User: The target is a bacterial antibiotic biosynthesis monooxygenase.

Target sequence: MIERQWKGTAHLSEADRYVAHLLEETFPQLKKIPGFSKATILRRETPAGVEFQVVTVWESLEAVKKFAGEGYDEAVVPEVVREMMVDYDETVVHYEIVREVHHA

Starting minibinder: SNNWRNFNPRRLYAQLEELRQALVADGSRAADNVASVMAVVALRGAEGTRYGFRRILRALRTLKKKIDEAPDASEGSKAMMARILAEYEALD

Predicted starting complex, target first:
């Protein structure tokens, strides 16, 4: 299992719009890709706006490549999302998930 | 070229504060967008890197689009934004 992490800071006025975009446009498209597992939207307020960390989980890097292509370390940031951000990462980080522990 | 090494983030911050005040006088909510970019300038300007400069320049480009699209921003404020962006584009 692979965890893909992206970070971007939205203008305060765009923060709710960005969450709506993820839920209504981005994540429905990810759900169509074989090997997509789940997504998590993390947020915190900062002096520059609302910082988001978007976390997606995939069965393999091959599954990630179906979404992001061979340049999978580059962020996929549509123009509509770039317009919402005051600052954002052009690259992403991938981790291997070694274990997940849940409190039953 | 190392033109980006002439980037002075304190100068840009002051220019943006003047623009923010002009937009407040216009009654434009785009003043809030300027404040957000000022926070990025403070953060990324302190890094002293080309990457930090390029992130700031990207933020200025988006800011210009937002101000140009703001119905309550005056032509004077739009001209201020255009002059600011042009100065820093010249360092890219």
């Amino acid at each position: 299992m692979i965890e893909r992490q992206w970070k971007g800071t939205a203008h305060l006025s765009e923060a709710d719009r960005y969450v709506a975009h993820l839920l209504e446009e981005t994540f429905p498209q990810l759900k169509k890709i074989p090997g997509f597992s789940k997504a998590t939207i993390l947020r915190r307020e900062t002096p520059a706006g609302v910082e988001f960390q978007v976390v997606t989980v995939w069965e393999s890097l091959e599954a990630v490549k179906k979404f992001a292509g061979e340049g999978y370390d580059e962020a996929v940031v549509p123009e509509v999302v770039r317009e919402m951000m005051v600052d954002y990462d052009e690259t992403v980080v991938h981790y291997e998930i070694v274990r997940e522990v849940h409190h039953a | 070229s190392n033109n980006w090494r002439n980037f002075n983030p304190r100068r840009l911050y002051a220019q943006l504060e003047e623009l923010r005040q002009a937009l407040v006088a216009d009654g434009s909510r785009a003043a809030d967008n300027v404040a957000s970019v000022m926070a990025v300038v403070a953060l990324r300007g302190a890094e002293g890197t080309r990457y930090g400069f390029r992130r700031i320049l990207r933020a200025l480009r988006t800011l210009k689009k937002k101000i140009d699209e703001a119905p309550d921003a005056s032509e004077g404020s739009k001209a201020m934004m255009a002059r600011i962006l042009a100065e820093y584009e010249a360092l890219d």

Model: All structures and effects on binding discussed here are computed predictions, not measurements.

User: The first trial is Arg55→Gln, in the binder's third helix. Arg55 forms salt bridges with the target's Asp87 and Asp89 and hydrogen-bonds to its Tyr88 backbone. What happens?

Model: The modelled interaction gets much weaker. Gln55 hydrogen-bonds to Asp87 and the Tyr88 backbone, but the salt bridges vanish, as does the one from binder Arg58 to Asp87. This acidic stretch probably needs positive charge.

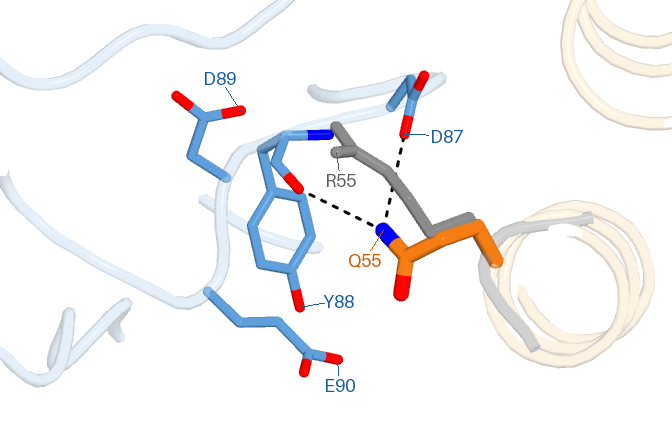
Arg55→Gln beside target Asp87, Tyr88 and Asp89, with the old side chain gray, the new one orange and target residues blue. Throughout, dashed lines are the polar contacts of just the one model drawn; the text goes by what most predictions agree on, which may be fewer bonds.

User: What about Arg58→Ala? Arg58 pairs with target Asp87 and Glu90, lies against Tyr88 and hydrogen-bonds to its backbone.

Model: This weakens the modelled interaction. Ala58 makes no lasting contact. Binder Arg55 takes over Glu90 and the Tyr88 packing but gives up Asp89 and its backbone bond, suggesting that one arginine cannot cover the whole patch.

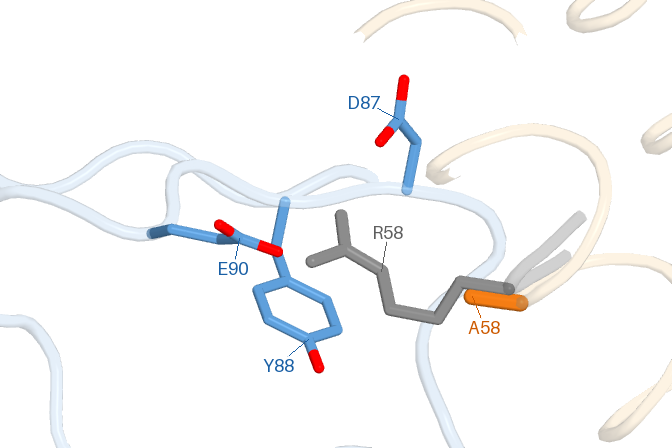
Arg58→Ala with target Asp87, Tyr88 and Glu90.

User: And Phe7→Leu + Lys66→Asn? Phe7, in a loop, has no steady target contact. Lys66, in the third helix, touches target His11, pairs with Glu14 and hydrogen-bonds to the Glu83 backbone.

Model: The modelled interaction is far weaker. Leu7 also stays off the target, Asn66 only grazes His11, and binder Asn33 and Thr62 lose contacts. Shortening residue 66 may be responsible, but the mutations aren't tested separately.

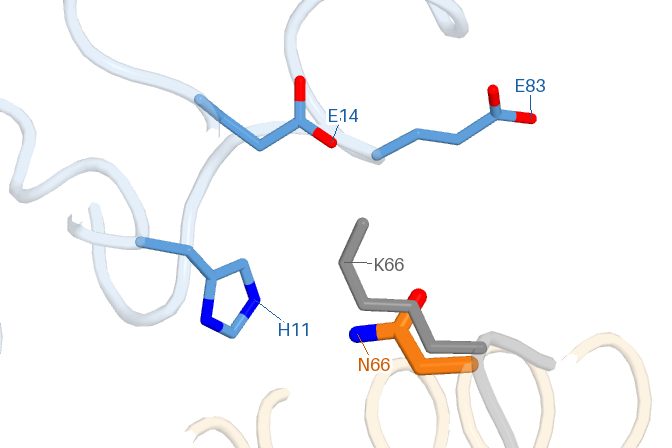
Lys66→Asn with target His11, Glu14 and Glu83.

User: How does Val40→Met + Thr62→Tyr fare? Val40, in the second helix, rests on target Val86 and Asp87, and Thr62, in the third, on Glu83.

Model: The pair greatly weakens the modelled interaction. Met40 keeps the same partners, while Tyr62 leaves Glu83 and just brushes Arg82, and binder Lys66 slips off His11. Either larger side chain could be crowding the interface.

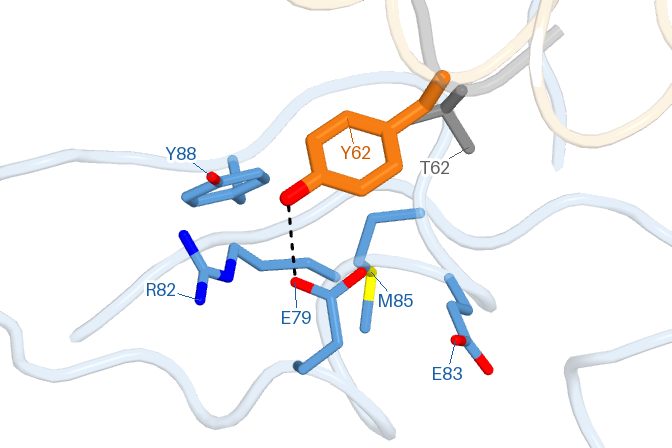
Thr62→Tyr near target Arg82 and Glu83.

User: Next is Ser36→Trp, in the second helix. Ser36 hydrogen-bonds to the target's Ala48 backbone and sits against Val86.

Model: The modelled interaction becomes much weaker, and the binder has no reliable placement. Tryptophan probably cannot fit where serine tucks between that loop and strand.

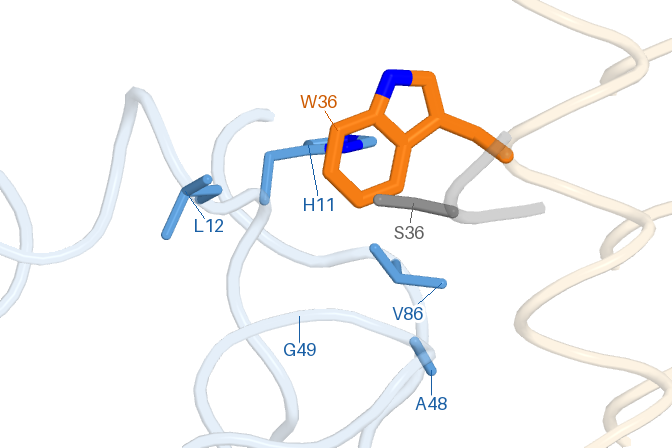
Ser36→Trp among target His11, Ala48 and Val86.

User: A turn along, what does Ala39→Leu do? Ala39 lies against the target's loop residues Pro47 and Ala48.

Model: It leaves the modelled interaction far weaker. Leu39 touches the same residues, and binder Arg58 even adds packing against Glu90, so the contacts don't explain the drop. Space may be tight here.

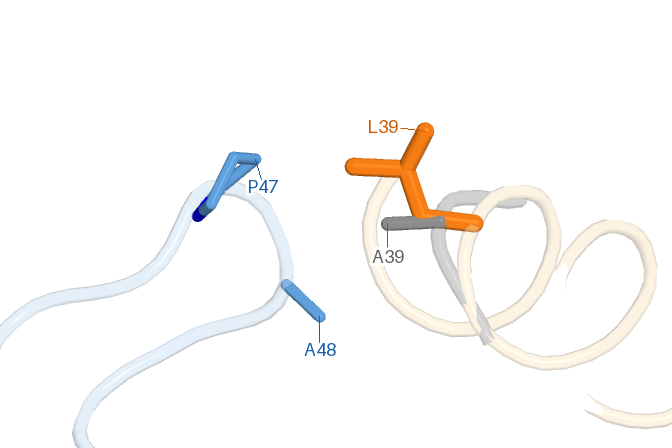
Ala39→Leu against target Pro47 and Ala48.

User: And Asn33→Ser? Asn33, also in the second helix, packs against target His11 and hydrogen-bonds to it.

Model: The modelled interaction weakens. Ser33 hardly reaches His11, and binder Lys66 loses its bond to the Glu83 backbone. Serine is probably too short.

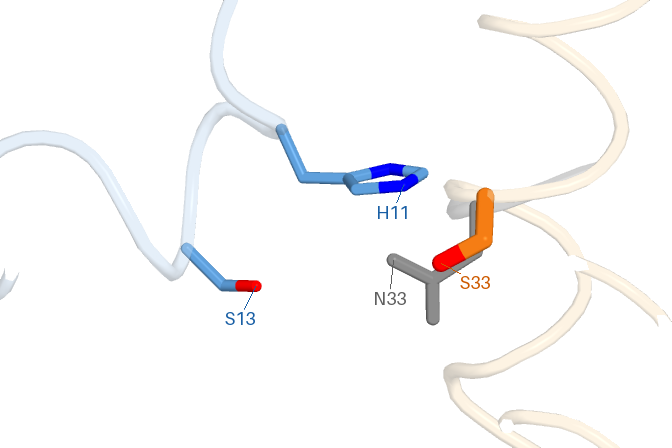
Asn33→Ser near target His11 and Ser13.

User: What about Arg55→Val, replacing the arginine that holds target Asp87, Asp89 and the Tyr88 backbone?

Model: A much weaker modelled interaction results, with no dependable binding arrangement. Valine offers neither charge nor side-chain hydrogen bonds, which fits the glutamine result in pointing to a need for charge.

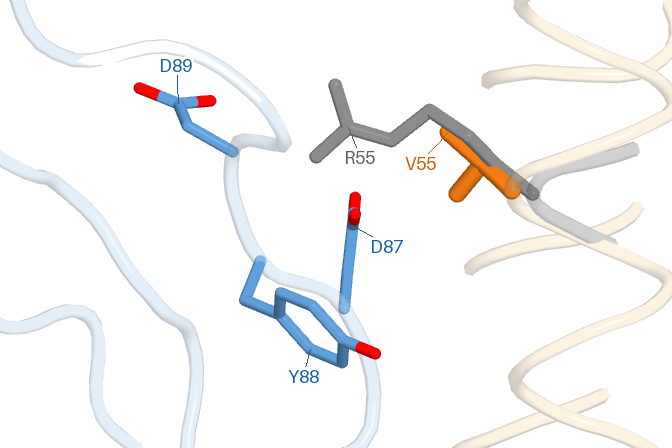
Arg55→Val with target Asp87, Tyr88 and Asp89.

User: How about Val37→Leu? Val37, in the second helix, packs against target Val86.

Model: The modelled interaction weakens sharply. Leu37 scarcely meets Val86, binder Val40 and Thr62 come off Val86 and Glu83 respectively, and Asn33 loses its His11 hydrogen bond. Leucine's different shape may disturb how the helices sit.

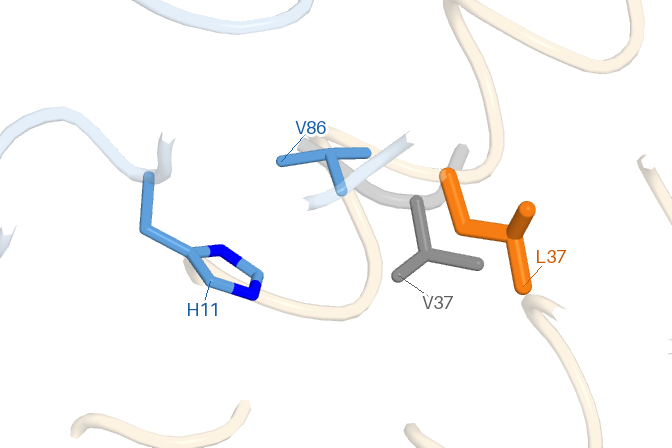
Val37→Leu near target His11 and Val86.

User: Next comes Asn33→Phe, replacing the asparagine that touches and hydrogen-bonds to target His11.

Model: The modelled interaction gets stronger, and this becomes the baseline. Phe33 packs against His11 without the hydrogen bond, while binder Thr62 loses touch with Glu83. A broad aromatic face probably suits the histidine ring.

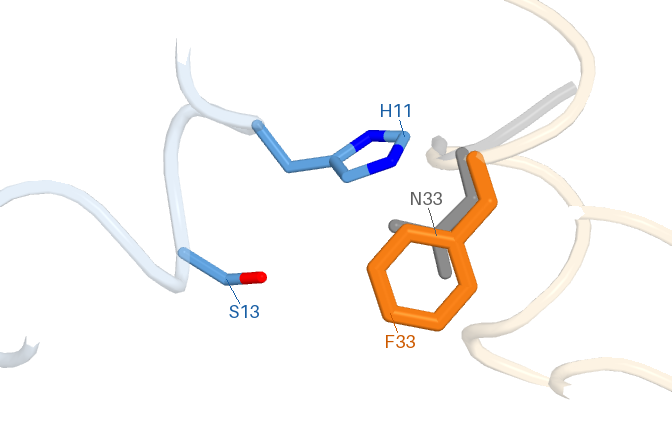
Asn33→Phe near target His11 and Ser13.

User: From there, what does Phe33→Val do? Phe33 rests on target His11.

Model: It makes the modelled interaction weaker. Val33 only skims His11. As with serine, reach seems lacking, and being hydrophobic isn't enough.

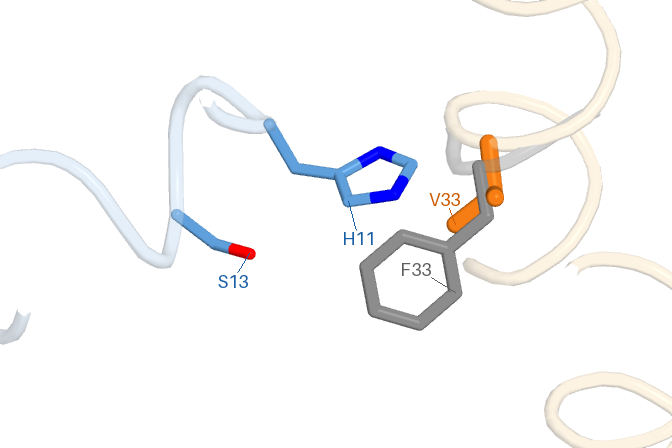
Phe33→Val near target His11 and Ser13.

User: And Ser36→Tyr? Ser36 still bonds to the target's Ala48 backbone and touches Val86.

Model: The modelled interaction is much weaker, with no trustworthy placement of the binder. Like tryptophan, tyrosine is probably too bulky here.

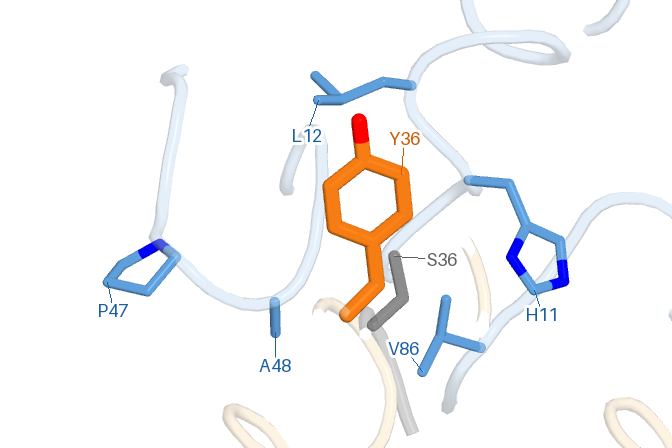
Ser36→Tyr among target Pro47, Ala48 and Val86.

User: What about Phe33→Trp + Ser36→Asn? Phe33 covers target His11, and Ser36 contacts Ala48 and Val86.

Model: The modelled interaction is essentially unchanged, so the baseline stays. Trp33 touches His11, Met84 and Val86, with a backbone hydrogen bond to His11. Asn36 bonds to the Pro47 backbone and touches Ala48 and Val86, while binder Val40 loses Val86. An aromatic and a compact polar residue seem tolerated together, though their effects could cancel.

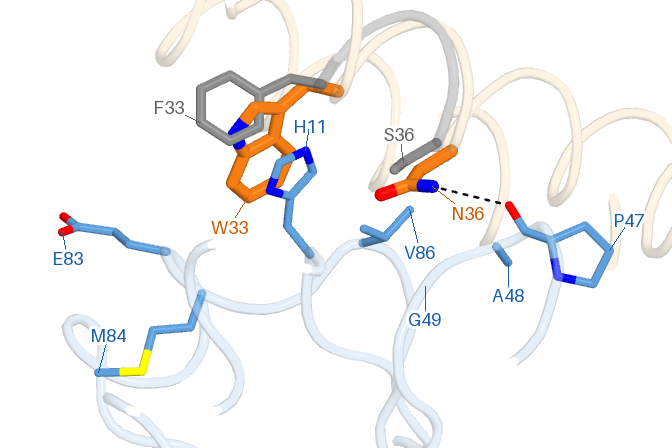
Phe33→Trp + Ser36→Asn with target His11, Pro47, Met84 and Val86.

User: How does Glu69→Arg fare? Glu69, in the third helix, has no steady target contact.

Model: It strengthens the modelled interaction and joins Phe33 in the baseline. Arg69 forms a salt bridge with target Glu83, which binder Lys65 relinquishes. Replacing a negative charge with a positive one probably suits this acidic surface.

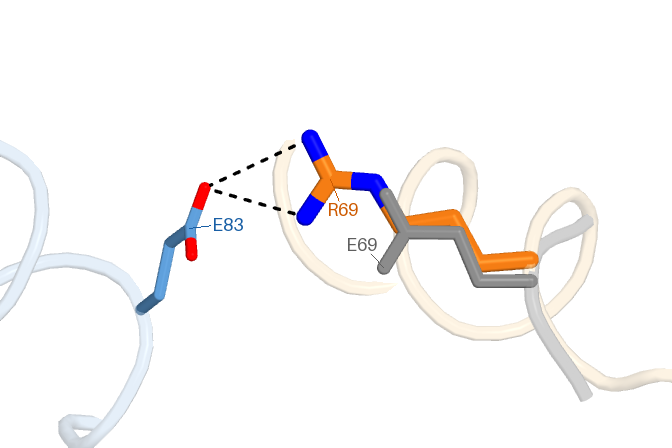
Glu69→Arg with target Glu83.

User: And Ala59→Ile? Ala59, in the same helix, only grazes target Val86.

Model: The modelled interaction gets weaker. Ile59 packs against Asp87 and binder Arg58 against Glu90, but Val40 loses Val86 and Lys65 loses a salt bridge to target Glu79. The added bulk may displace neighbouring contacts.

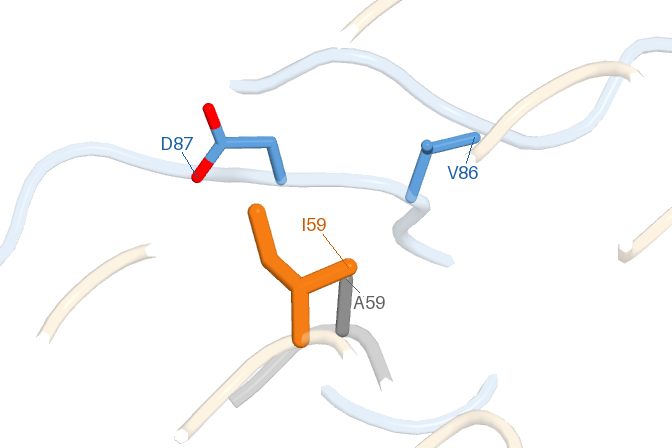
Ala59→Ile beside target Val86 and Asp87.

User: What does Ala30→Met + Lys66→Leu do? Ala30, in the second helix, has no steady target contact. Lys66 pairs with target Glu14 and bonds to the Glu83 backbone.

Model: Together they give a stronger modelled interaction, and both enter the baseline. Met30 makes no lasting target contact, and Leu66 packs against Glu83. Binder Arg29 now pairs with Glu14, Phe33 also touches Glu14, and Val37 packs against Val86. Arg29 may make up for the lost lysine, but neither mutation can be credited alone.

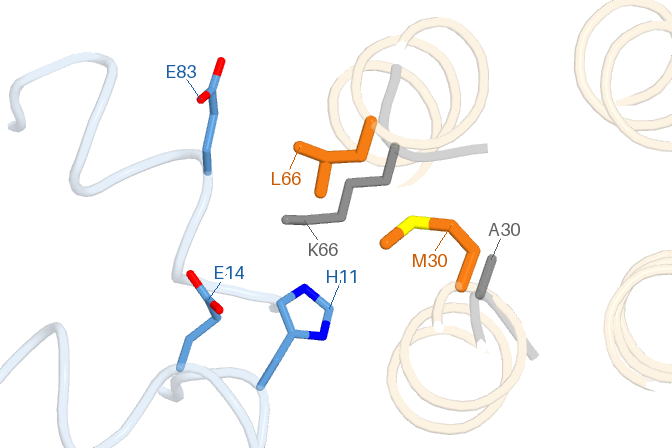
Ala30→Met + Lys66→Leu, with target His11, Glu14 and Glu83.

User: And Ser36→Lys + Leu66→Glu? Ser36 contacts target Ala48 and Val86, and Leu66 lies against Glu83.

Model: The modelled interaction becomes far weaker, and the binder finds no convincing position. Lys36 may be too long for its site, and Glu66 may repel target Glu14 and Glu83. Either could account for it.

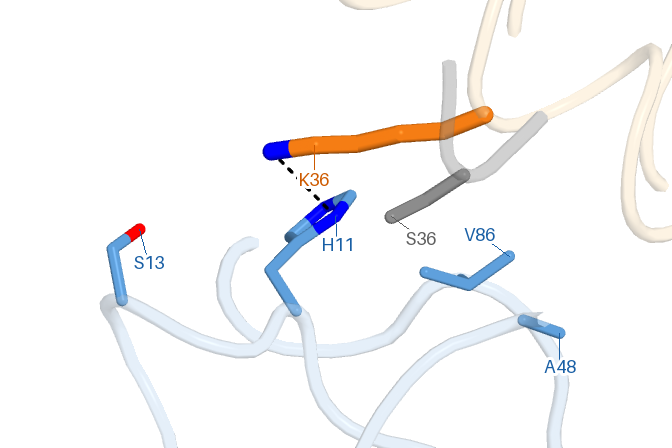
Ser36→Lys near target His11, Ala48 and Val86.

User: Which design is best overall?

Model: The one carrying Ala30→Met + Asn33→Phe + Lys66→Leu + Glu69→Arg. Its modelled interaction is much stronger than the starting design's, and its interface is predicted with confidence.

Its sequence: SNNWRNFNPRRLYAQLEELRQALVADGSRMADFVASVMAVVALRGAEGTRYGFRRILRALRTLKKLIDRAPDASEGSKAMMARILAEYEALD

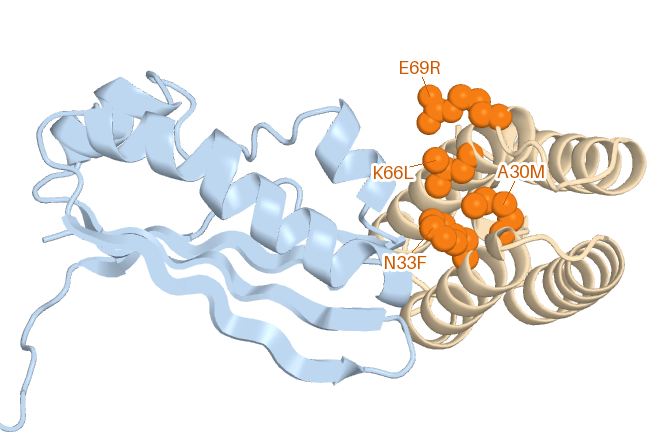
The final complex, with the target pale blue, the binder pale orange and the changed side chains as orange spheres.

User: What does this target want from a binder?

Model: The predictions favor positive charges facing its acidic residues. Binder Arg55 and Arg58 hold target Asp87, Asp89, Glu90 and the Tyr88 backbone, and Arg69 pairs with Glu83. Arg44 at Asp87, Lys65 at Glu79 and Glu83, and Arg29 at Glu14 add to this pattern, though none is tested by mutation.

They also favor an aromatic at binder position 33 against target His11, and a compact polar residue at 36 that can bond to the target's Pro47–Ala48 backbone. Small side chains suit the close fit, with Ala39 against that loop and Val37 and Ala59 near Val86. Val40, Thr62 and Leu66 supply further packing, though they are only tested in paired mutations.

By these predictions, avoid removing the arginines at 55 or 58, putting short side chains at 33, or adding bulk at 36, 37, 39 or 59.